User: What chemical problem does this site on the Cyanophyceae 2'-5' RNA ligase pose?

Expert: It mixes aromatic rings with charged and polar groups, so a binder must cover greasy surfaces without stranding hydrogen-bonding partners. All structures and outcomes here are computed predictions and may not reflect real binding.

User: Here are the target and a helical minibinder, our initial parent sequence. I'll use "position" for binder residues, and letter-number names for target residues.

Target: MPKLIVYACPVGELADQLAVYFERSRATCGPNLAHHYMPHCTLTGFFEDTVSSIPHYVDGLARSLQRHRRSQPQPPIGVKALTFRAQWHGLELSSDWLKQLIADFASAANSPTRSAPLRLKDWLHLSLAYGFESEHRQVLQQLAEDFVKPQASVAWELRFYERHEDNSWTCHQQWPLF

Starting binder: MSELELLTEKELAKEEVELAKEAGSNPEEAKKILEQFKPIKKAYLKASKEIEKLKKKKGNITKEEVQEILDDYFI

Computed backbone of the complex, before any changes:
């Protein structure tokens, strides 16, 4: 069964800085769990459904976005902070608007072939690093502070992804949030 | 086998104290900082509890199982 997920992904200057950070952190410290993903903010957890259900989810996201476009704030997602905790480094994000958009999508996304309810994220974030060894924490923090500026210009895309068993990705649809 | 260590409740409580100190003597700023930390603390506590539950059920757990649990909260 396809393994599916909904992300908001950054584009522009912040995305370029994040790409540099991920390259440099992997080169300096080796990969951590954040390196398994492109830069993103998770809106649903992973869920499984049939290949034939994919157009249903694409349509559901498109309809929810259409309904919520009128009330879209500027920016659609606020970057609140670059934050370092003992075992997690990341950008803390805020968007009540996007949470309502994804909740609306989830309430309409009935599918008889989905085995579990959609899991929605209350805590919006973009992970830079987690699952790293503690001796790498200080270097990872310094790299993030050097390359990632939370005030950098950024635009966002809503993306519907499939993750394959070989860890490759298919983007089934994306929508600019500007 | 190298184990991914999650913060204990005691370590999380120490981090909360350090975060409150970042607000200086401003109690409203301290309250805001602690409110912002709550979801991170919640993610750690839930992941740790799931890992403990699985260890109790199975005796041993794999690195991949720990990673899957962490991913549920930090992806």

Take Q to W at position 67, which rests on L33, and I to Y at position 75, which touches Y37, T42 and F46. Is predicted binding strength sacrificed?

Expert: Yes, it is predicted to fall. Tryptophan keeps L33, and tyrosine adds I5, G45, K121 and a hydrogen bond to F46's backbone. These extra contacts don't explain the loss.

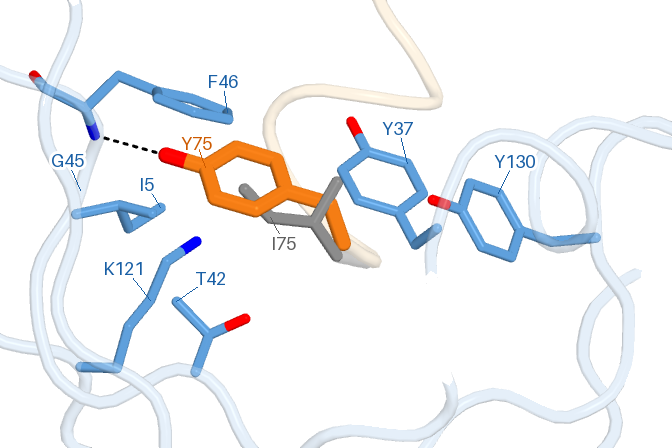
I to Y at position 75 near target Y37, T42 and F46, with the old side chain gray, the new orange and target residues blue. In every panel, a dashed line is a polar contact in that particular model; the discussion ignores those that don't recur across predictions.

User: Does L to F at position 19, against R85, with Q to R at position 67, against L33, improve or worsen binding?

Expert: It greatly worsens predicted binding. No reliable pose emerges, so neither substitution can be singled out.

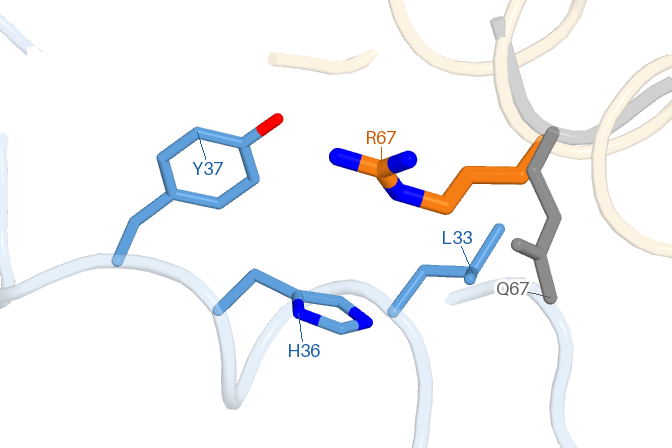
Q to R at position 67 near target L33, H36 and Y37.

User: Where does E to I at position 5, without steady contacts, plus E to L at position 15, salt-bridged to R85, stand against the parent sequence?

Expert: Far behind in the prediction, and its placement is uncertain. Leucine cannot pair with R85's charge, a plausible cause.

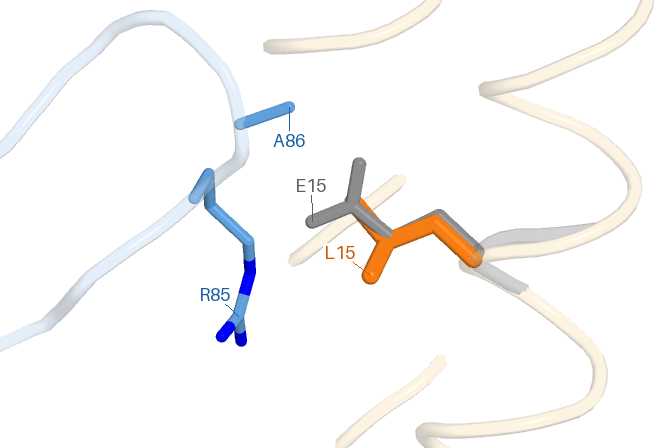
E to L at position 15, overlaid on the parent's pose, near target R85 and A86.

User: Is E to D at position 5, with Y to L at position 44, an upgrade? That tyrosine hydrogen-bonds to the backbone of Q87 and W88.

Expert: More of a predicted sidegrade, so the parent sequence stays. Leucine rests on Q87 without those bonds, while position 5's backbone bonds to Q87. The hydroxyl may be dispensable.

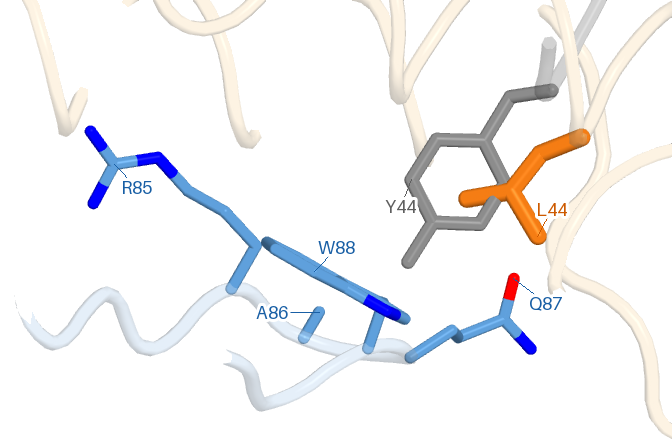
Y to L at position 44 near target Q87 and W88.

User: Choose beneficial, detrimental or neutral for D to Q at position 71 and F to R at position 74. Aspartate hydrogen-bonds to Y37 and Y130; phenylalanine nestles against W88, W123 and Y130.

Expert: Strongly detrimental as modelled, with no dependable pose. Removing a charged acceptor or pushing charge into an aromatic pocket could each be costly.

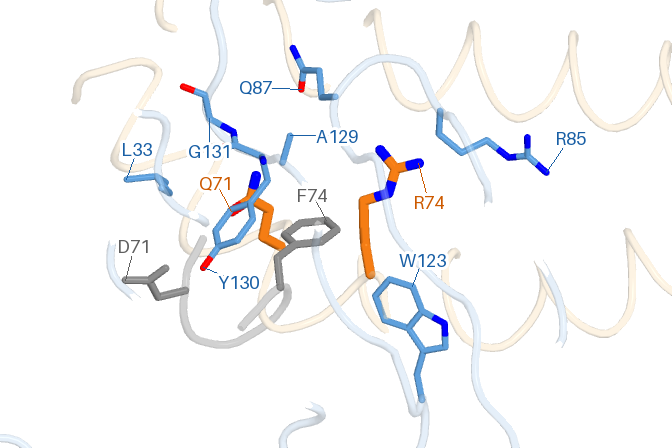
D to Q at position 71 and F to R at position 74, overlaid on the parent's pose, near target W123 and Y130.

User: Do E to Q at position 5 and L to F at position 6, both lacking steady contacts, sacrifice strength?

Expert: No, predicted strength is preserved, and the parent sequence stays. Position 5 hydrogen-bonds to S134 and, through its backbone, Q87; phenylalanine grazes Q87. These peripheral contacts apparently add little.

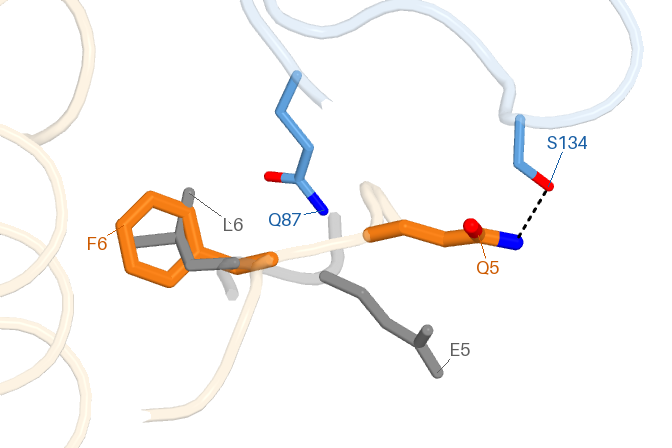
E to Q at position 5 and L to F at position 6 near target Q87 and S134.

User: Does L to F at position 7, brushing Q87, with P to K at position 39, against W123, help or hurt?

Expert: It hurts predicted binding and leaves the pose doubtful. Proline's compact ring may suit W123 better than a flexible, charged chain.

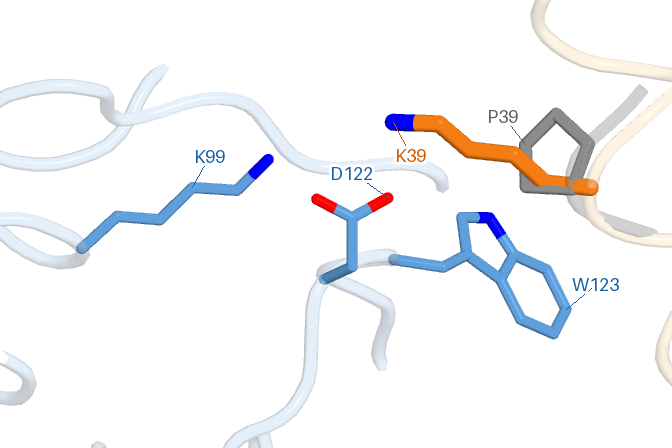
P to K at position 39 near target D122 and W123.

User: Where does the candidate with I to S at position 40 and Q to E at position 67 stand? Isoleucine contacts R85, W88 and W123; glutamine contacts L33.

Expert: Ahead in the prediction, becoming the parent sequence. Serine keeps both tryptophans and hydrogen-bonds to R85 and E92; glutamate keeps L33. Positions 36, 37 and 43 gain contacts, while position 44 loses its hydrogen bonds. A smaller, polar side chain may let the second helix settle closer, though neither substitution is isolated.

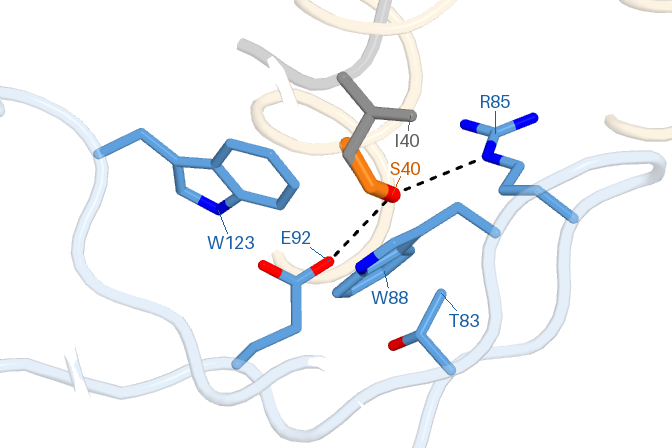
I to S at position 40 near target R85, W88, E92 and W123.

User: Is E to V at position 67, against L33, with D to I at position 71, bonded to Y37 and Y130, an upgrade?

Expert: No, a steep predicted downgrade without a trustworthy pose. Isoleucine cannot accept hydrogen bonds from those tyrosines, which probably matters.

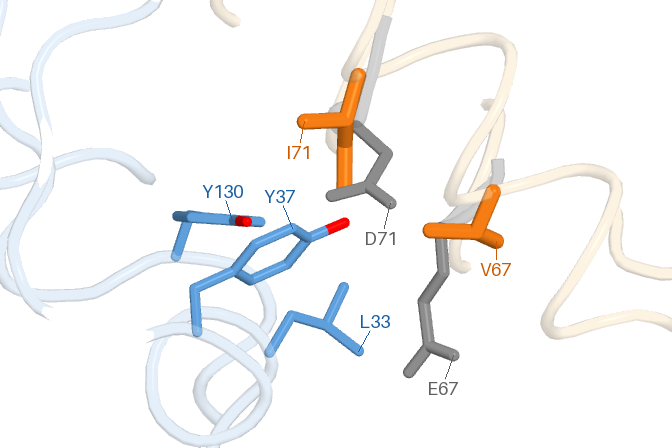
E to V at position 67 and D to I at position 71 near target L33, Y37 and Y130.

User: Which label fits E to Q at position 22, without steady contacts, plus Y to F at position 44, touching A86 and Q87?

Expert: Beneficial as computed, and both carry forward. Phenylalanine lies against R85, Q87 and W88, while position 22 remains unengaged and position 36 gains a hydrogen bond to T83. Shedding a hydroxyl that no longer bonds to the target may ease packing.

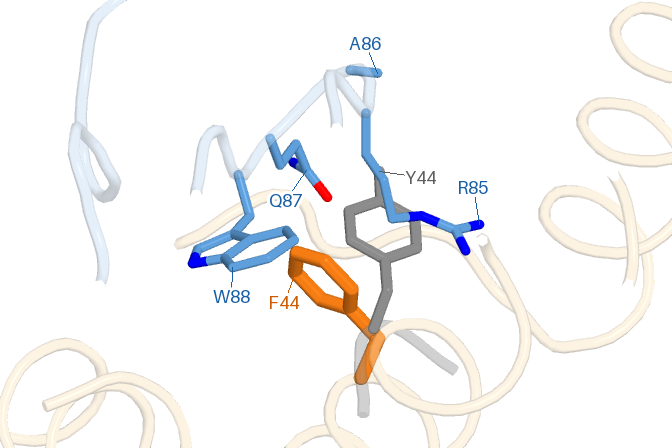
Y to F at position 44 near target R85, Q87 and W88.

User: Do S to T at position 40, bonded to R85, and F to P at position 44, against R85, Q87 and W88, sacrifice strength?

Expert: Yes, predicted strength drops sharply. Threonine bonds to E92 and W123 instead of R85, and proline makes no lasting contact. Proline may also distort the helix.

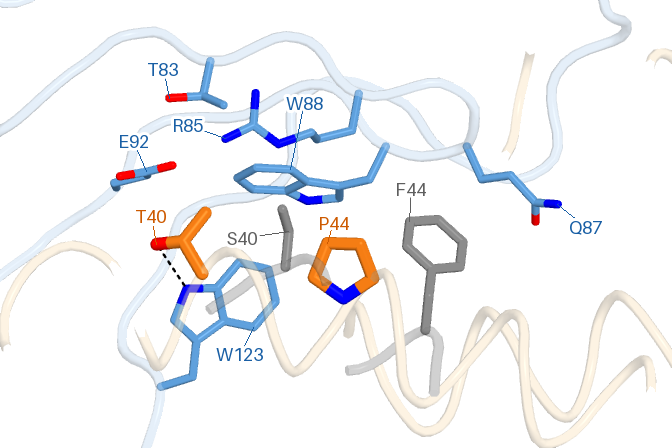
S to T at position 40 and F to P at position 44 near target R85, W88 and W123.

User: Does F to Y at position 44, beside Q87, with F to I at position 74, among W88, W123 and Y130, improve or worsen binding?

Expert: Predicted binding worsens greatly, and the pose is unreliable. Earlier parents accommodate tyrosine at position 44, so suspicion falls on isoleucine replacing the flat ring.

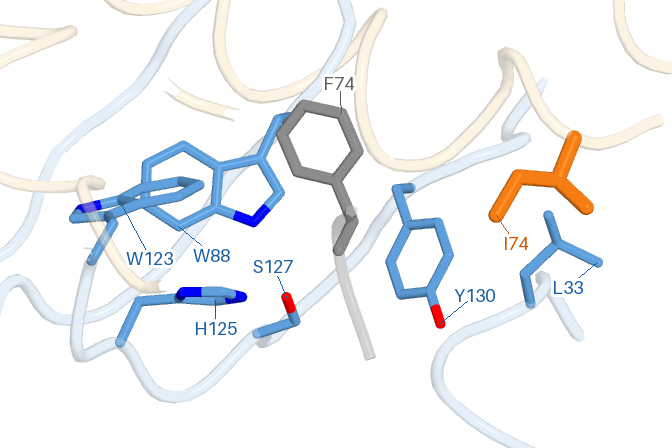
F to I at position 74, overlaid on the parent's pose, near target W88, W123 and Y130.

User: Where does K to E at position 14, without steady contacts, plus I to Q at position 75, against Y37, T42 and F46, stand?

Expert: Ahead as modelled, making it the parent sequence. Glutamine gives up F46 but hydrogen-bonds to Y7, keeping Y37 and the backbone bonds to T42 and H125. Satisfying Y7's hydroxyl may help, although position 14, still unengaged, could contribute indirectly.

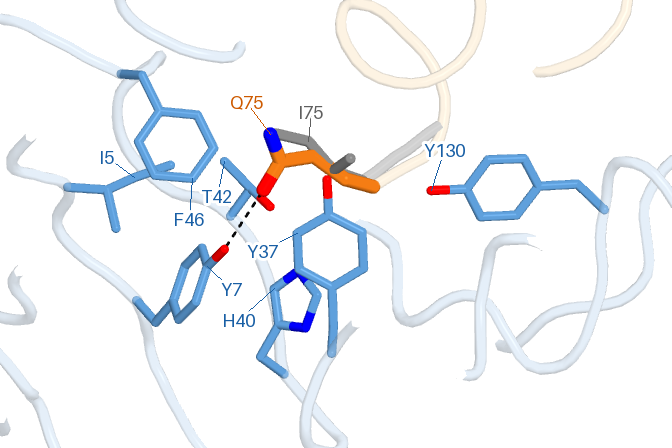
I to Q at position 75 near target Y7, Y37 and T42.

User: Is M to D at position 1, grazing E133, with D to Y at position 71, bonded to Y37 and Y130, an upgrade?

Expert: No, a large predicted downgrade, with uncertain placement. Tyrosine may be too bulky for aspartate's niche.

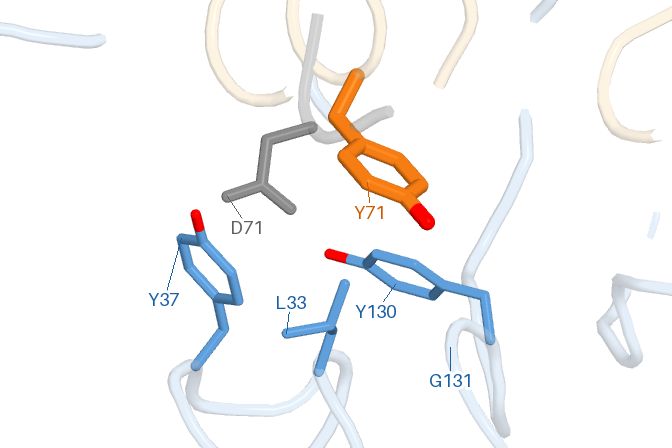
D to Y at position 71 near target Y37 and Y130.

User: How would you label K to Y at position 41, brushing R85, plus F to L at position 74, among W88, W123 and Y130?

Expert: Detrimental in the prediction. Both keep their partners, but position 72 loses its salt bridge to R119 while position 16 gains one to R85. Leucine may fill the aromatic pocket less fully.

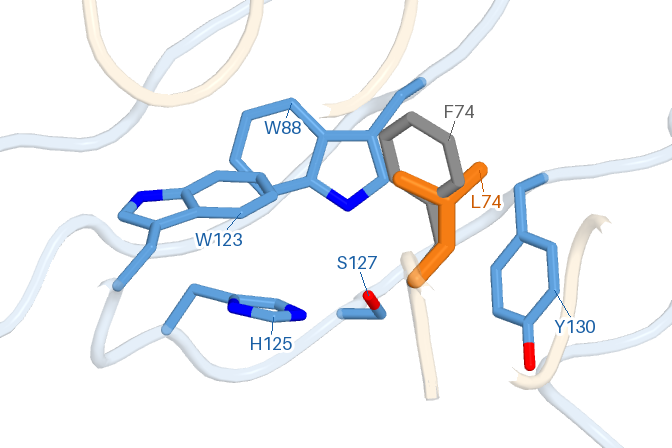
F to L at position 74 near target W88, W123 and Y130.

User: Do P to L at position 39, against W123, and D to F at position 71, bonded to Y37 and Y130, sacrifice strength?

Expert: Yes, heavily in the prediction, with no convincing pose. Every replacement at either position accompanies a loss, suggesting both residues matter, though none is tested alone.

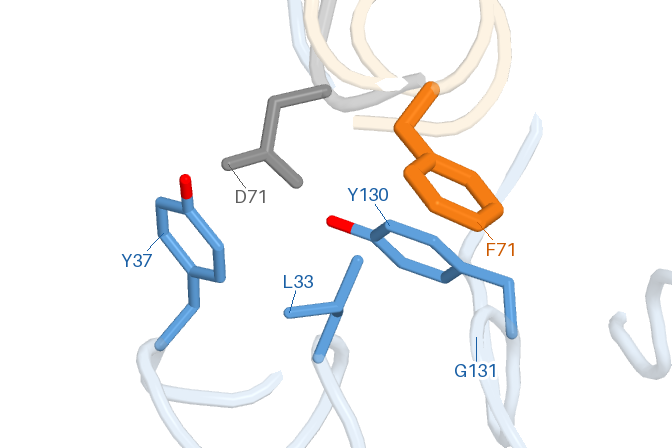
D to F at position 71 near target Y37 and Y130.

User: Does D to E at position 72, paired with R119, plus Q to F at position 75, bonded to Y7, improve or worsen binding?

Expert: It markedly worsens predicted binding. Glutamate keeps R119 but loses the backbone bond to K121. Phenylalanine trades Y7 for contacts with I5, G45 and F46. As with tyrosine, a ring here may be too bulky.

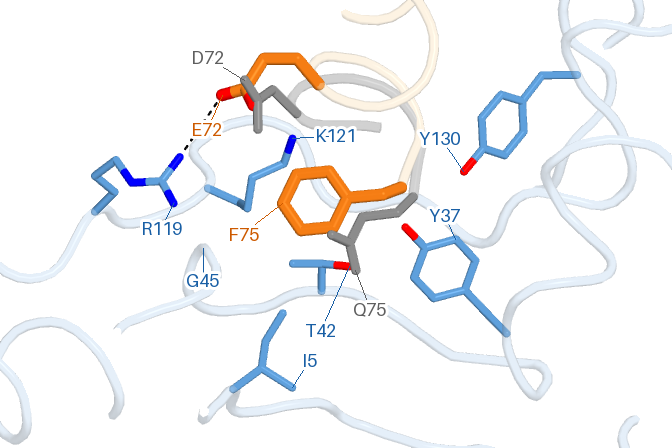
D to E at position 72 and Q to F at position 75 near target Y37, T42 and R119.

User: Which design comes out best?

Expert: The one carrying binder residues E14, Q22, S40, F44, E67 and Q75. Its predicted binding far exceeds the start's, with a confidently modelled interface.

Final binder: MSELELLTEKELAEEEVELAKQAGSNPEEAKKILEQFKPSKKAFLKASKEIEKLKKKKGNITKEEVEEILDDYFQ

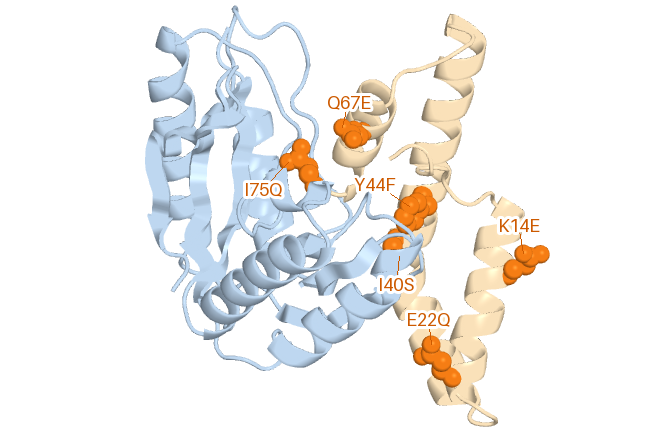
The final complex, with the target pale blue, the binder pale orange and substituted side chains as orange spheres.

User: What does this target want from a binder?

Expert: The predictions favor aspartate at position 71 for Y37 and Y130, aspartate at 72 for R119, phenylalanine at 74 among W88, W123 and Y130, and glutamine at 75 for Y7. The backbone there bonds to T42, K121, H125 and S127.

Around R85, W88 and W123, they favor glutamate at position 15, proline at 39, small polar serine at 40 and phenylalanine at 44. Positions 5 and 6 seem more tolerant.

They disfavor replacing the aspartate at 71 or the ring at 74, aromatic bulk at 75, and proline at 44. Because substitutions come in pairs, each preference remains an inference.